Biochemist: Which surface of the target, a MoaD/ThiS family protein, does this antibody Fv cover?

Target: MKITILAYGRLREYFPEKTETAFSENTDLKEILRQFSLENDDGGSLLFDCSGHLRRNIIVQVNKKRIVCDSAASFFPKDGDEIILYPPVSGG

Starting Fv: VH: QVQLVQSGAEVKKPGSSVKVSCRASGGTFSETTISWVRQAPGQGLEWMGGIILIIGLIHYAQKFQGRVTITADASTSTAYMELSSLRSEDTAVYYCARDEYKYPSDSDPYLSLIVYWGQGTLVTVSS VL: AIRMTQSPSSVSASVGDRVTITCRASQSIDSLLAWYQQKPGKAPKLLIYSASRLQSGVPSRFSGSGSGTDFTLTISSLQPEDFATYYCQQFLEIEYTFGPGTKVDIK

A model of the two together, with the target as the first chain:
């Protein structure tokens, strides 16, 4: 499946604004974000803590729905879905 | 303290457009999420759309797609909503509203929801 | 968009009564539900968020419960200032939707 990831705020300091990539079918949102976080170690630390948990202060939206961090491992994006990531408070 | 002050009441003819302004004070405008919500006389609340200023994303309710335009001017800390092709059923009070981010506890994620409301702007559409 | 319904549409109650208002979503919204109070001529006021969390400054006689599709707002002992219309709102989708409202009137 093809997924688009849109990064905003301080995440743009470390990631492209738009990333299009492919994942196996039935890859959950937490795993998609984990693989995305590996593209940049410093940027990845804004998404995941040192214990490998998705940080609760990152807003994640998929196709106009808010996905809470505790639900990411049980949410399964579909082909063509857009994932929007941003911190709730501007870094500048 | 967050305040939202809207433009004054308007009387419009069918087929025309209206543009309501919402000036925000308190807090940082660029971190604001502004929604537009209307209420026809004696009716419920209806979300029309909103702008997430931190990311520049604008969203419209499906019902209003194509008739509503939401804009903002950071230099004046003002959001705008324009509704076109007015009909008599568009007679309503139009509210602007601002989200607040919530941290209910360490176990709960961030939440963004409407907390602050403007005073409302009555728009009357009549021939 | 997620449709919201409320029951009852109105209720007549006396000061001191326990009032229960229900809200139903057309699909699961987990706990992403808010309750607002609106008095005539005024903007709505947030009471409850995340189904059960009390907004700062809201009296403890207000409580909320539920998850999934079925939600309840309870006023444990109705006060004179509580005569108003109450709206639920889902915030799972970016397109917010409100219930039709429940009017609480003096009996």
């Amino acid at each position: 499946m093809k997924i688009t990831i849109l990064a905003y705020g301080r995440l743009r300091e470390y990631f492209p604004e738009k990333t299009e990539t492919a994942f196996s079918e039935n890859t959950d949102l937490k795993e998609i974000l984990r693989q995305f976080s590996l593209e940049n170690d410093d940027g990845g630390s804004l998404l995941f803590d040192c214990s490998g948990h998705l940080r609760r202060n990152i807003i994640v939206q998929v196709n106009k729905k808010r996905i809470v961090c505790d639900s990411a491992a049980s949410f399964f994006p579909k082909d063509g879905d857009e994932i929007i990531l941003y911190p709730p408070v501007s870094g500048g | 303290q967050v305040q939202l002050v809207q433009s004054g009441a308007e009387v419009k003819k069918p087929g025309s457009s209206v543009k309501v302004s919402c000036r925000a004070s308190g807090g940082t405008f660029s971190e604001t999420t502004i929604s537009w919500v209307r209420q026809a006389p004696g009716q419920g609340l209806e979300w029309m759309g909103g702008i997430i200023l931190i990311i520049g994303l604008i969203h419209y309710a499906q019902k209003f797609q194509g008739r509503v335009t939401i804009t903002a001017d950071a230099s004046t800390s003002t959001a705008y909503m324009e509704l076109s092709s007015l009909r008599s059923e568009d007679t309503a009070v139009y509210y602007c509203a601002r989200d607040e981010y919530k941290y209910p506890s360490d176990s709960d994620p961030y939440l963004s929801l409407i907390v602050y409301w403007g005073q409302g702007t009555l728009v009357t559409v009549s021939s | 968009a997620i449709r919201m319904t409320q029951s009852p549409s109105s209720v007549s109650a006396s000061v001191g009564d326990r009032v229960t208002i229900t809200c139903r979503a057309s699909q699961s919204i987990d706990s992403l539900l808010a309750w607002y109070q609106q008095k005539p001529g005024k903007a709505p006021k947030l009471l409850i968020y995340s189904a059960s969390r009390l907004q700062s400054g809201v009296p403890s006689r207000f409580s909320g419960s539920g998850s999934g599709t079925d939600f309840t707002l309870t006023i444990s002992s109705l006060q004179p200032e509580d005569f108003a219309t109450y709206y639920c709102q889902q915030f799972l989708e970016i397109e917010y939707t409100f219930g039709p409202g429940t009017k609480v009137d003096i009996k």

Structural biologist: Mainly the stretch from R56 to V68 and the C-terminal segment from I84 to S90. Numbering is sequential along each chain; binder residues carry VH or VL, and unlabelled ones are the target's. Every structure and every gain, loss or tie here is computed, not measured.

Biochemist: VH Y103 in CDR-H3 has no steady contact, and VL D30 in CDR-L1 grazes S71. Should VH Y103F + VL D30G go into affinity maturation?

Structural biologist: Yes, predicted binding improves, making this the reference. VH F103 packs on P88, while VL G30 has no steady partner. Phenylalanine may suit the nonpolar proline ring, but neither mutation is isolated.

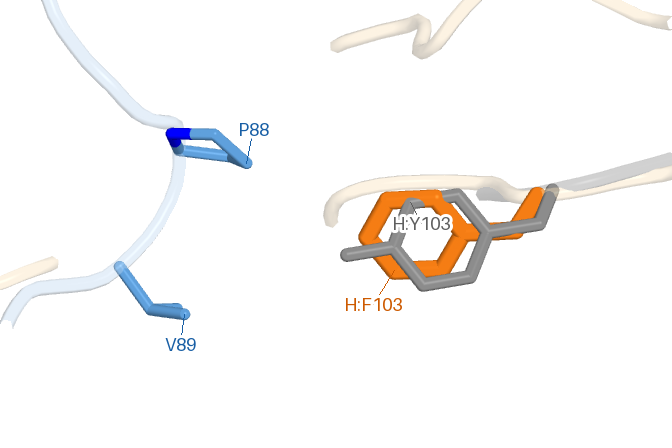
VH Y103F near P88 and V89, with the old side chain gray, the new one orange and target residues blue. Each close-up shows one of several predicted models, with close polar atoms joined by dashes; the text counts only contacts that most of the models share.

Biochemist: VH Y101 in CDR-H3 lies against I59, P88 and V89. Is VH Y101I expected to enhance or reduce affinity?

Structural biologist: Neither, so the reference stays. Isoleucine only brushes P88, but VH I52 gains packing on Y86, perhaps compensating.

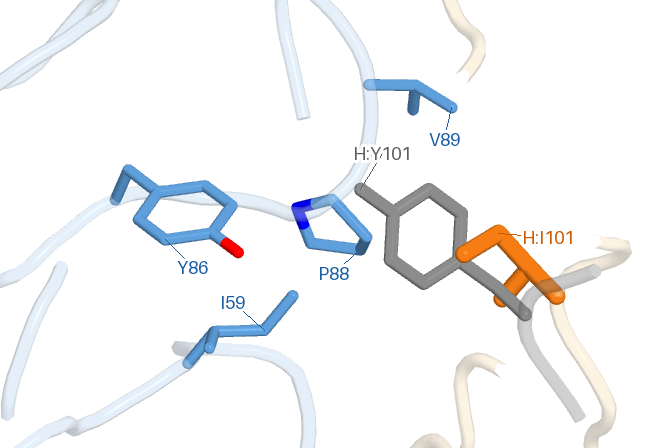
VH Y101I with I59, Y86, P88 and V89.

Biochemist: VL G30 lacks a partner, and VL L92 in CDR-L3 hydrogen-bonds to R66, backbone to backbone. What does VL G30Y + L92T do to affinity?

Structural biologist: It lowers predicted affinity sharply. No reliable pose emerges, so contacts cannot explain why.

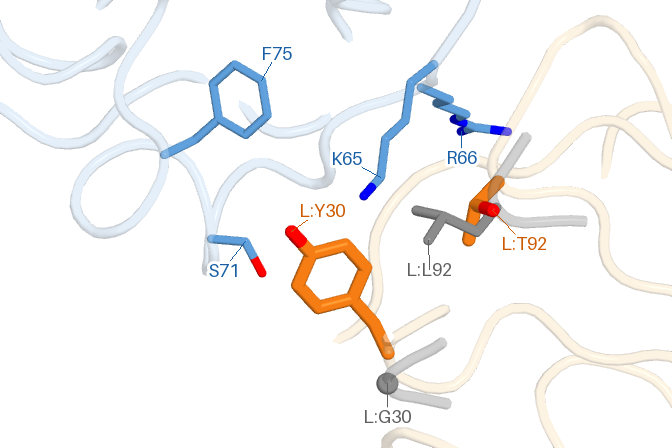
VL G30Y + L92T with K65, R66 and S71.

Biochemist: In CDR-H2, VH I54 packs on Y86 and V89, and VH L57 grazes Q61 and I84. VH L111 brushes V68. VL I94 lies against Q61, K64 and R66, bonding to the K64 backbone. How would you describe the impact of VH I54F + L57W + L111E + VL I94F?

Structural biologist: Most likely very negative; the model finds no convincing placement. Added bulk or the new charge could be responsible.

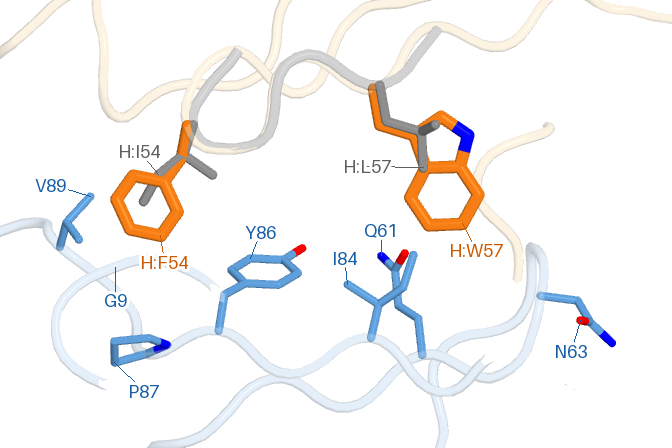
VH I54F + L57W with Q61, I84, Y86 and V89.

Biochemist: VH Y110 rests on R56 and P88, and VL L32 skims R66 and V68. Does VH Y110A + VL L32A bind less well than the reference?

Structural biologist: Yes, far less well in the prediction, with no dependable pose. Two alanines may remove too much packing surface.

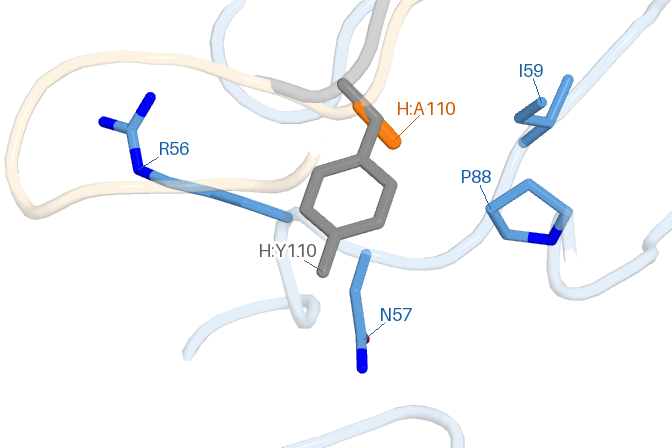
VH Y110A with R56, N57, I59 and P88.

Biochemist: VL G30 is still unpartnered, and VL I94 contacts Q61, K64 and R66. Is VL G30Y + I94F worth advancing?

Structural biologist: Optional; predicted binding is unaffected, and the reference stands. VL Y30 grazes S71, and VL F94 keeps the K64 backbone bond but not the packing. Gains elsewhere, including a VH H59 hydrogen bond to Q61, may offset lost contacts with R66.

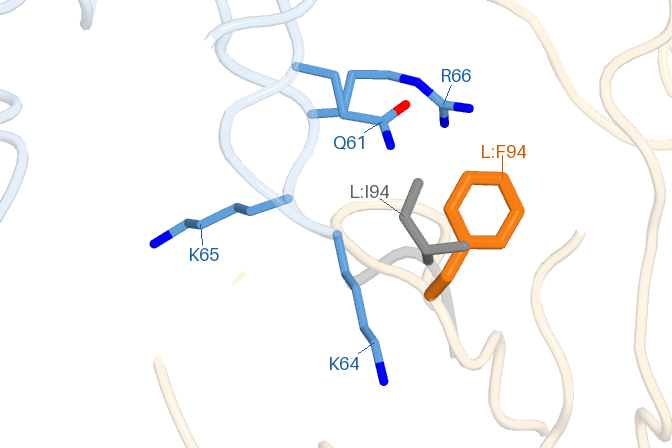
VL I94F with Q61, K64, K65 and R66.

Biochemist: VH D99 has no steady contact, while VH Y101 covers I59, P88 and V89. Should we expect VH D99E + Y101W to enhance or reduce affinity?

Structural biologist: Enhancement is expected, and this becomes the reference. VH W101 packs on I59, Y86 and P88, and VH E99 just reaches R66. A broader ring on a hydrophobic patch and a longer acid near arginine could both help.

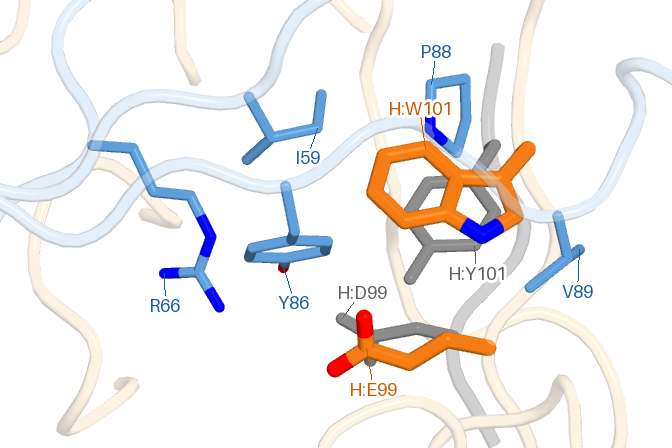
VH D99E + Y101W with I59, R66, Y86 and P88.

Biochemist: Here too, VL G30 is free and VL L92 bonds to the R66 backbone. What does VL G30Y + L92T do now?

Structural biologist: It lowers predicted affinity. VL Y30 packs on S71, and VL T92 on K65 while keeping the backbone bond. However, hydrogen bonds from VL Q27 to K65 and VL E93 to R66 disappear, possibly outweighing that packing.

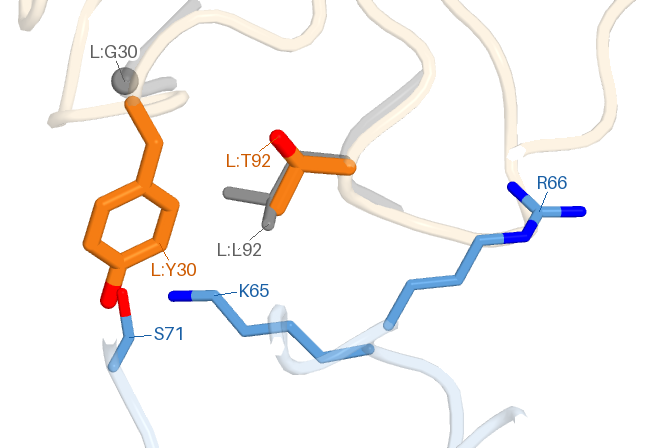
VL G30Y + L92T with K65, R66 and S71.

Biochemist: VH E31 grazes V89 and VH L57 grazes I84. VL Q27 hydrogen-bonds to K65, as the VL F91 backbone does to R66. What is the impact of VH E31V + L57W + VL Q27G + F91Q?

Structural biologist: Strongly negative, most likely, with no trustworthy pose. VH L57W appears in both this and an earlier large loss, but never alone.

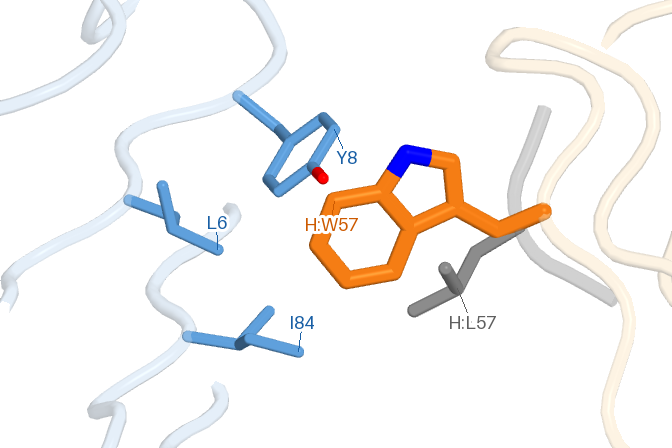
VH L57W laid onto the earlier design's pose, with L6, Y8 and I84.

Biochemist: VH I55 packs on Y8 and Y86, and VH D108 brushes R56. VL L92 and VL E93 bond to R66 through their backbones, the latter also touching K65. Does VH I55T + D108Q + VL L92F + E93L bind less well?

Structural biologist: Yes, predicted binding falls steeply, and the placement is uncertain. Removing two acids beside a basic surface may hurt, as may shrinking VH I55.

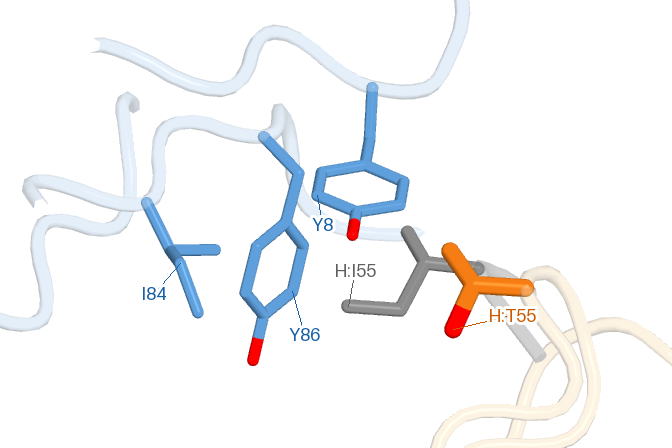
VH I55T laid onto the earlier design's pose, with Y8, I84 and Y86.

Biochemist: VH I54 sits on Y86 and V89, and VH I55 on Y8 and Y86. Should VH I54D + I55E go forward?

Structural biologist: No, it seems to undermine predicted binding badly, leaving no credible pose. Burying two carboxylates against this hydrophobic patch is probably costly.

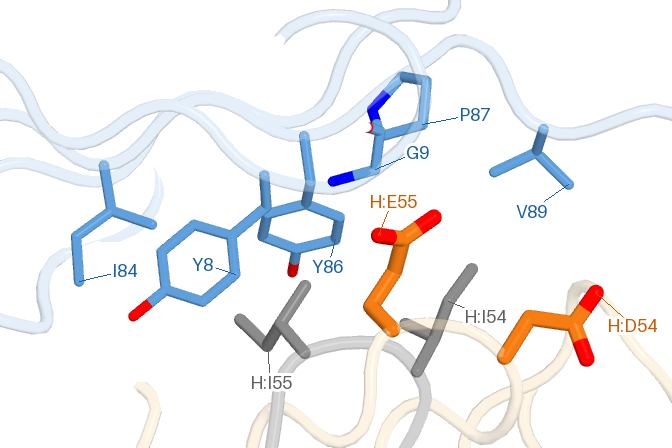
VH I54D + I55E with Y8, Y86 and V89.

Biochemist: VH L57 grazes I84, VH S112 and VL G30 lack steady contacts, and VL L92 bonds to R66. Is VH L57K + S112D + VL G30Y + L92T expected to be enhancing or reducing?

Structural biologist: Enhancing, in the prediction, so it is the new reference. The pose shifts: VL Y30 spreads over K65, I67, V68 and S71, VL T92 adds K65 packing, and VH K57 packs on I84. VH D112 has no steady contact. The VL pair lost ground without these VH mutations, so they may enable the better fit, though their shares are unknown.

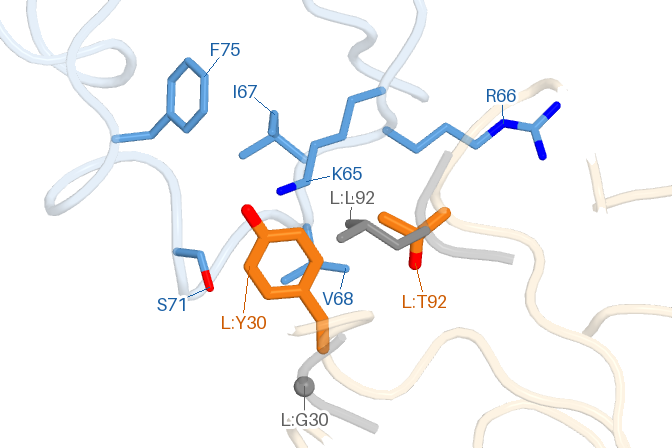
VL G30Y + L92T with K65, R66, I67, V68 and S71.

Biochemist: VH I55 now contacts Y8, I84 and Y86, and VH F103 lies on N57. What does VH I55E + F103M do to affinity?

Structural biologist: It lowers the predicted affinity. VH E55 keeps those partners and hydrogen-bonds to Q61, and VH M103 touches N57 and P88. But VH I54 loses P87 and VH K57 loses I84. The new bond may not repay burying a charge, though the methionine could also contribute.

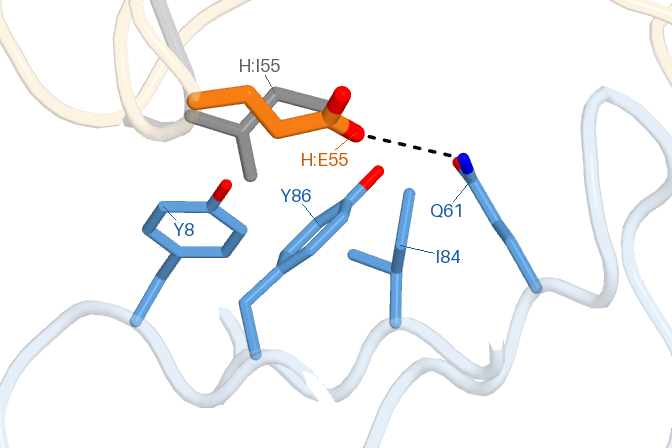
VH I55E with Y8, Q61, I84 and Y86.

Biochemist: VH E99 forms a salt bridge with R66, which VL Y96 hydrogen-bonds to and packs against. VH F103 touches N57, and VL Y30 covers K65, I67, V68 and S71. How would you describe VH E99R + F103L + VL Y30H + Y96G?

Structural biologist: Very negative, most likely; no pose is convincing. Facing R66 with another arginine while removing its tyrosine partner is a plausible cause.

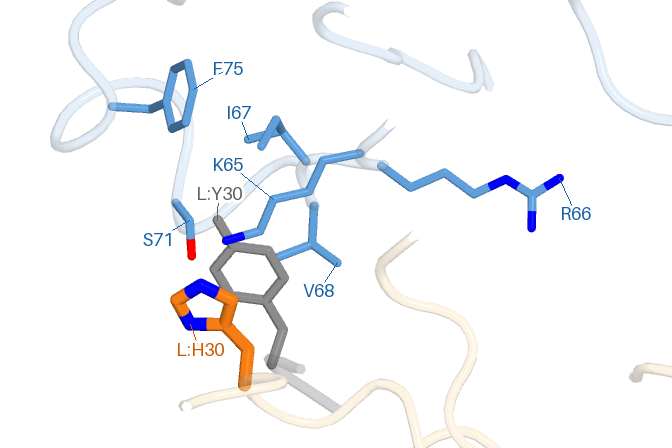
VL Y30H laid onto the earlier design's pose, with K65, I67, V68 and S71.

Biochemist: VL I94 still packs on Q61, K64 and R66 and bonds to the K64 backbone. Does VL I94F alone bind less well than the reference?

Structural biologist: No, it is predicted to bind better and becomes the reference. The ring keeps all those contacts, VH W101 gains R66, and VL E93 packs on K64 and K65, while VH Y110 loses R56. Phenylalanine may fit better against these long side chains in the shifted pose; earlier, alongside VL G30Y, it brought no gain.

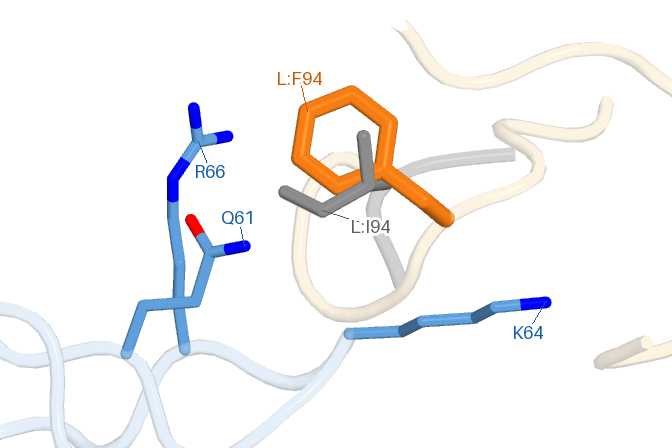
VL I94F with Q61, K64 and R66.

Biochemist: VH I54 packs on Y86 and P87, and VH K102 skims P88 and V89. Should VH I54W + K102F go into affinity maturation?

Structural biologist: No, predicted binding drops heavily, without a reliable pose. Tryptophan may crowd the site, but VH K102F could equally be responsible.

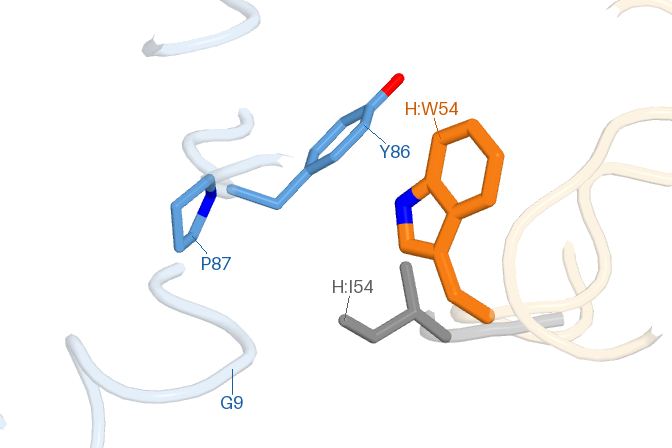
VH I54W with G9, Y86 and P87.

Biochemist: Which design comes out best overall?

Structural biologist: The one carrying VH L57K + D99E + Y101W + Y103F + S112D and VL D30Y + L92T + I94F. Its predicted binding is far better than the start's, with a confidently modelled interface.

Final Fv: VH: QVQLVQSGAEVKKPGSSVKVSCRASGGTFSETTISWVRQAPGQGLEWMGGIILIIGKIHYAQKFQGRVTITADASTSTAYMELSSLRSEDTAVYYCAREEWKFPSDSDPYLDLIVYWGQGTLVTVSS VL: AIRMTQSPSSVSASVGDRVTITCRASQSIYSLLAWYQQKPGKAPKLLIYSASRLQSGVPSRFSGSGSGTDFTLTISSLQPEDFATYYCQQFTEFEYTFGPGTKVDIK

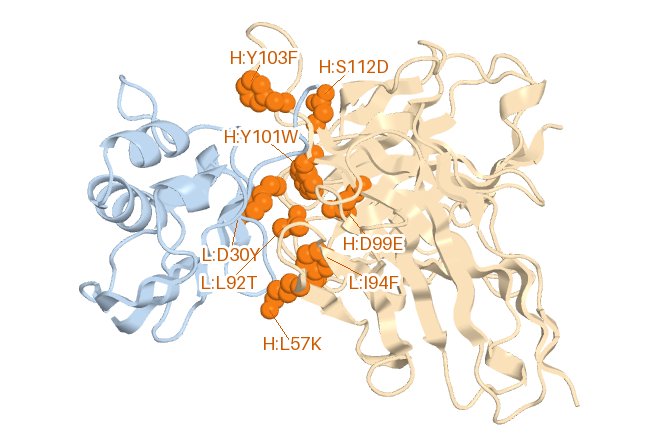
The final complex, target pale blue and binder pale orange, with side chains that differ from the start as orange spheres.

Biochemist: So what does this target want from a binder?

Structural biologist: Around R66, the predictions favor an acid at VH 99, a hydrogen-bonding tyrosine at VL 96, and CDR-L3 backbone bonds to R66 and K64. They favor tryptophan at VH 101 over I59 and P88, phenylalanine at VH 103, and isoleucines at VH 54 and 55 against Y86. VL Y30 and VL F94 pay off in the shifted pose that comes with VH K57 and VH D112.

They disfavor acids at VH 54 and 55, large aromatics at VH 54 or 57, a positive charge facing R66, and trimming VH Y110 and VL L32 to alanine. Those warnings all come from combined mutations, so blame on any single residue remains an inference.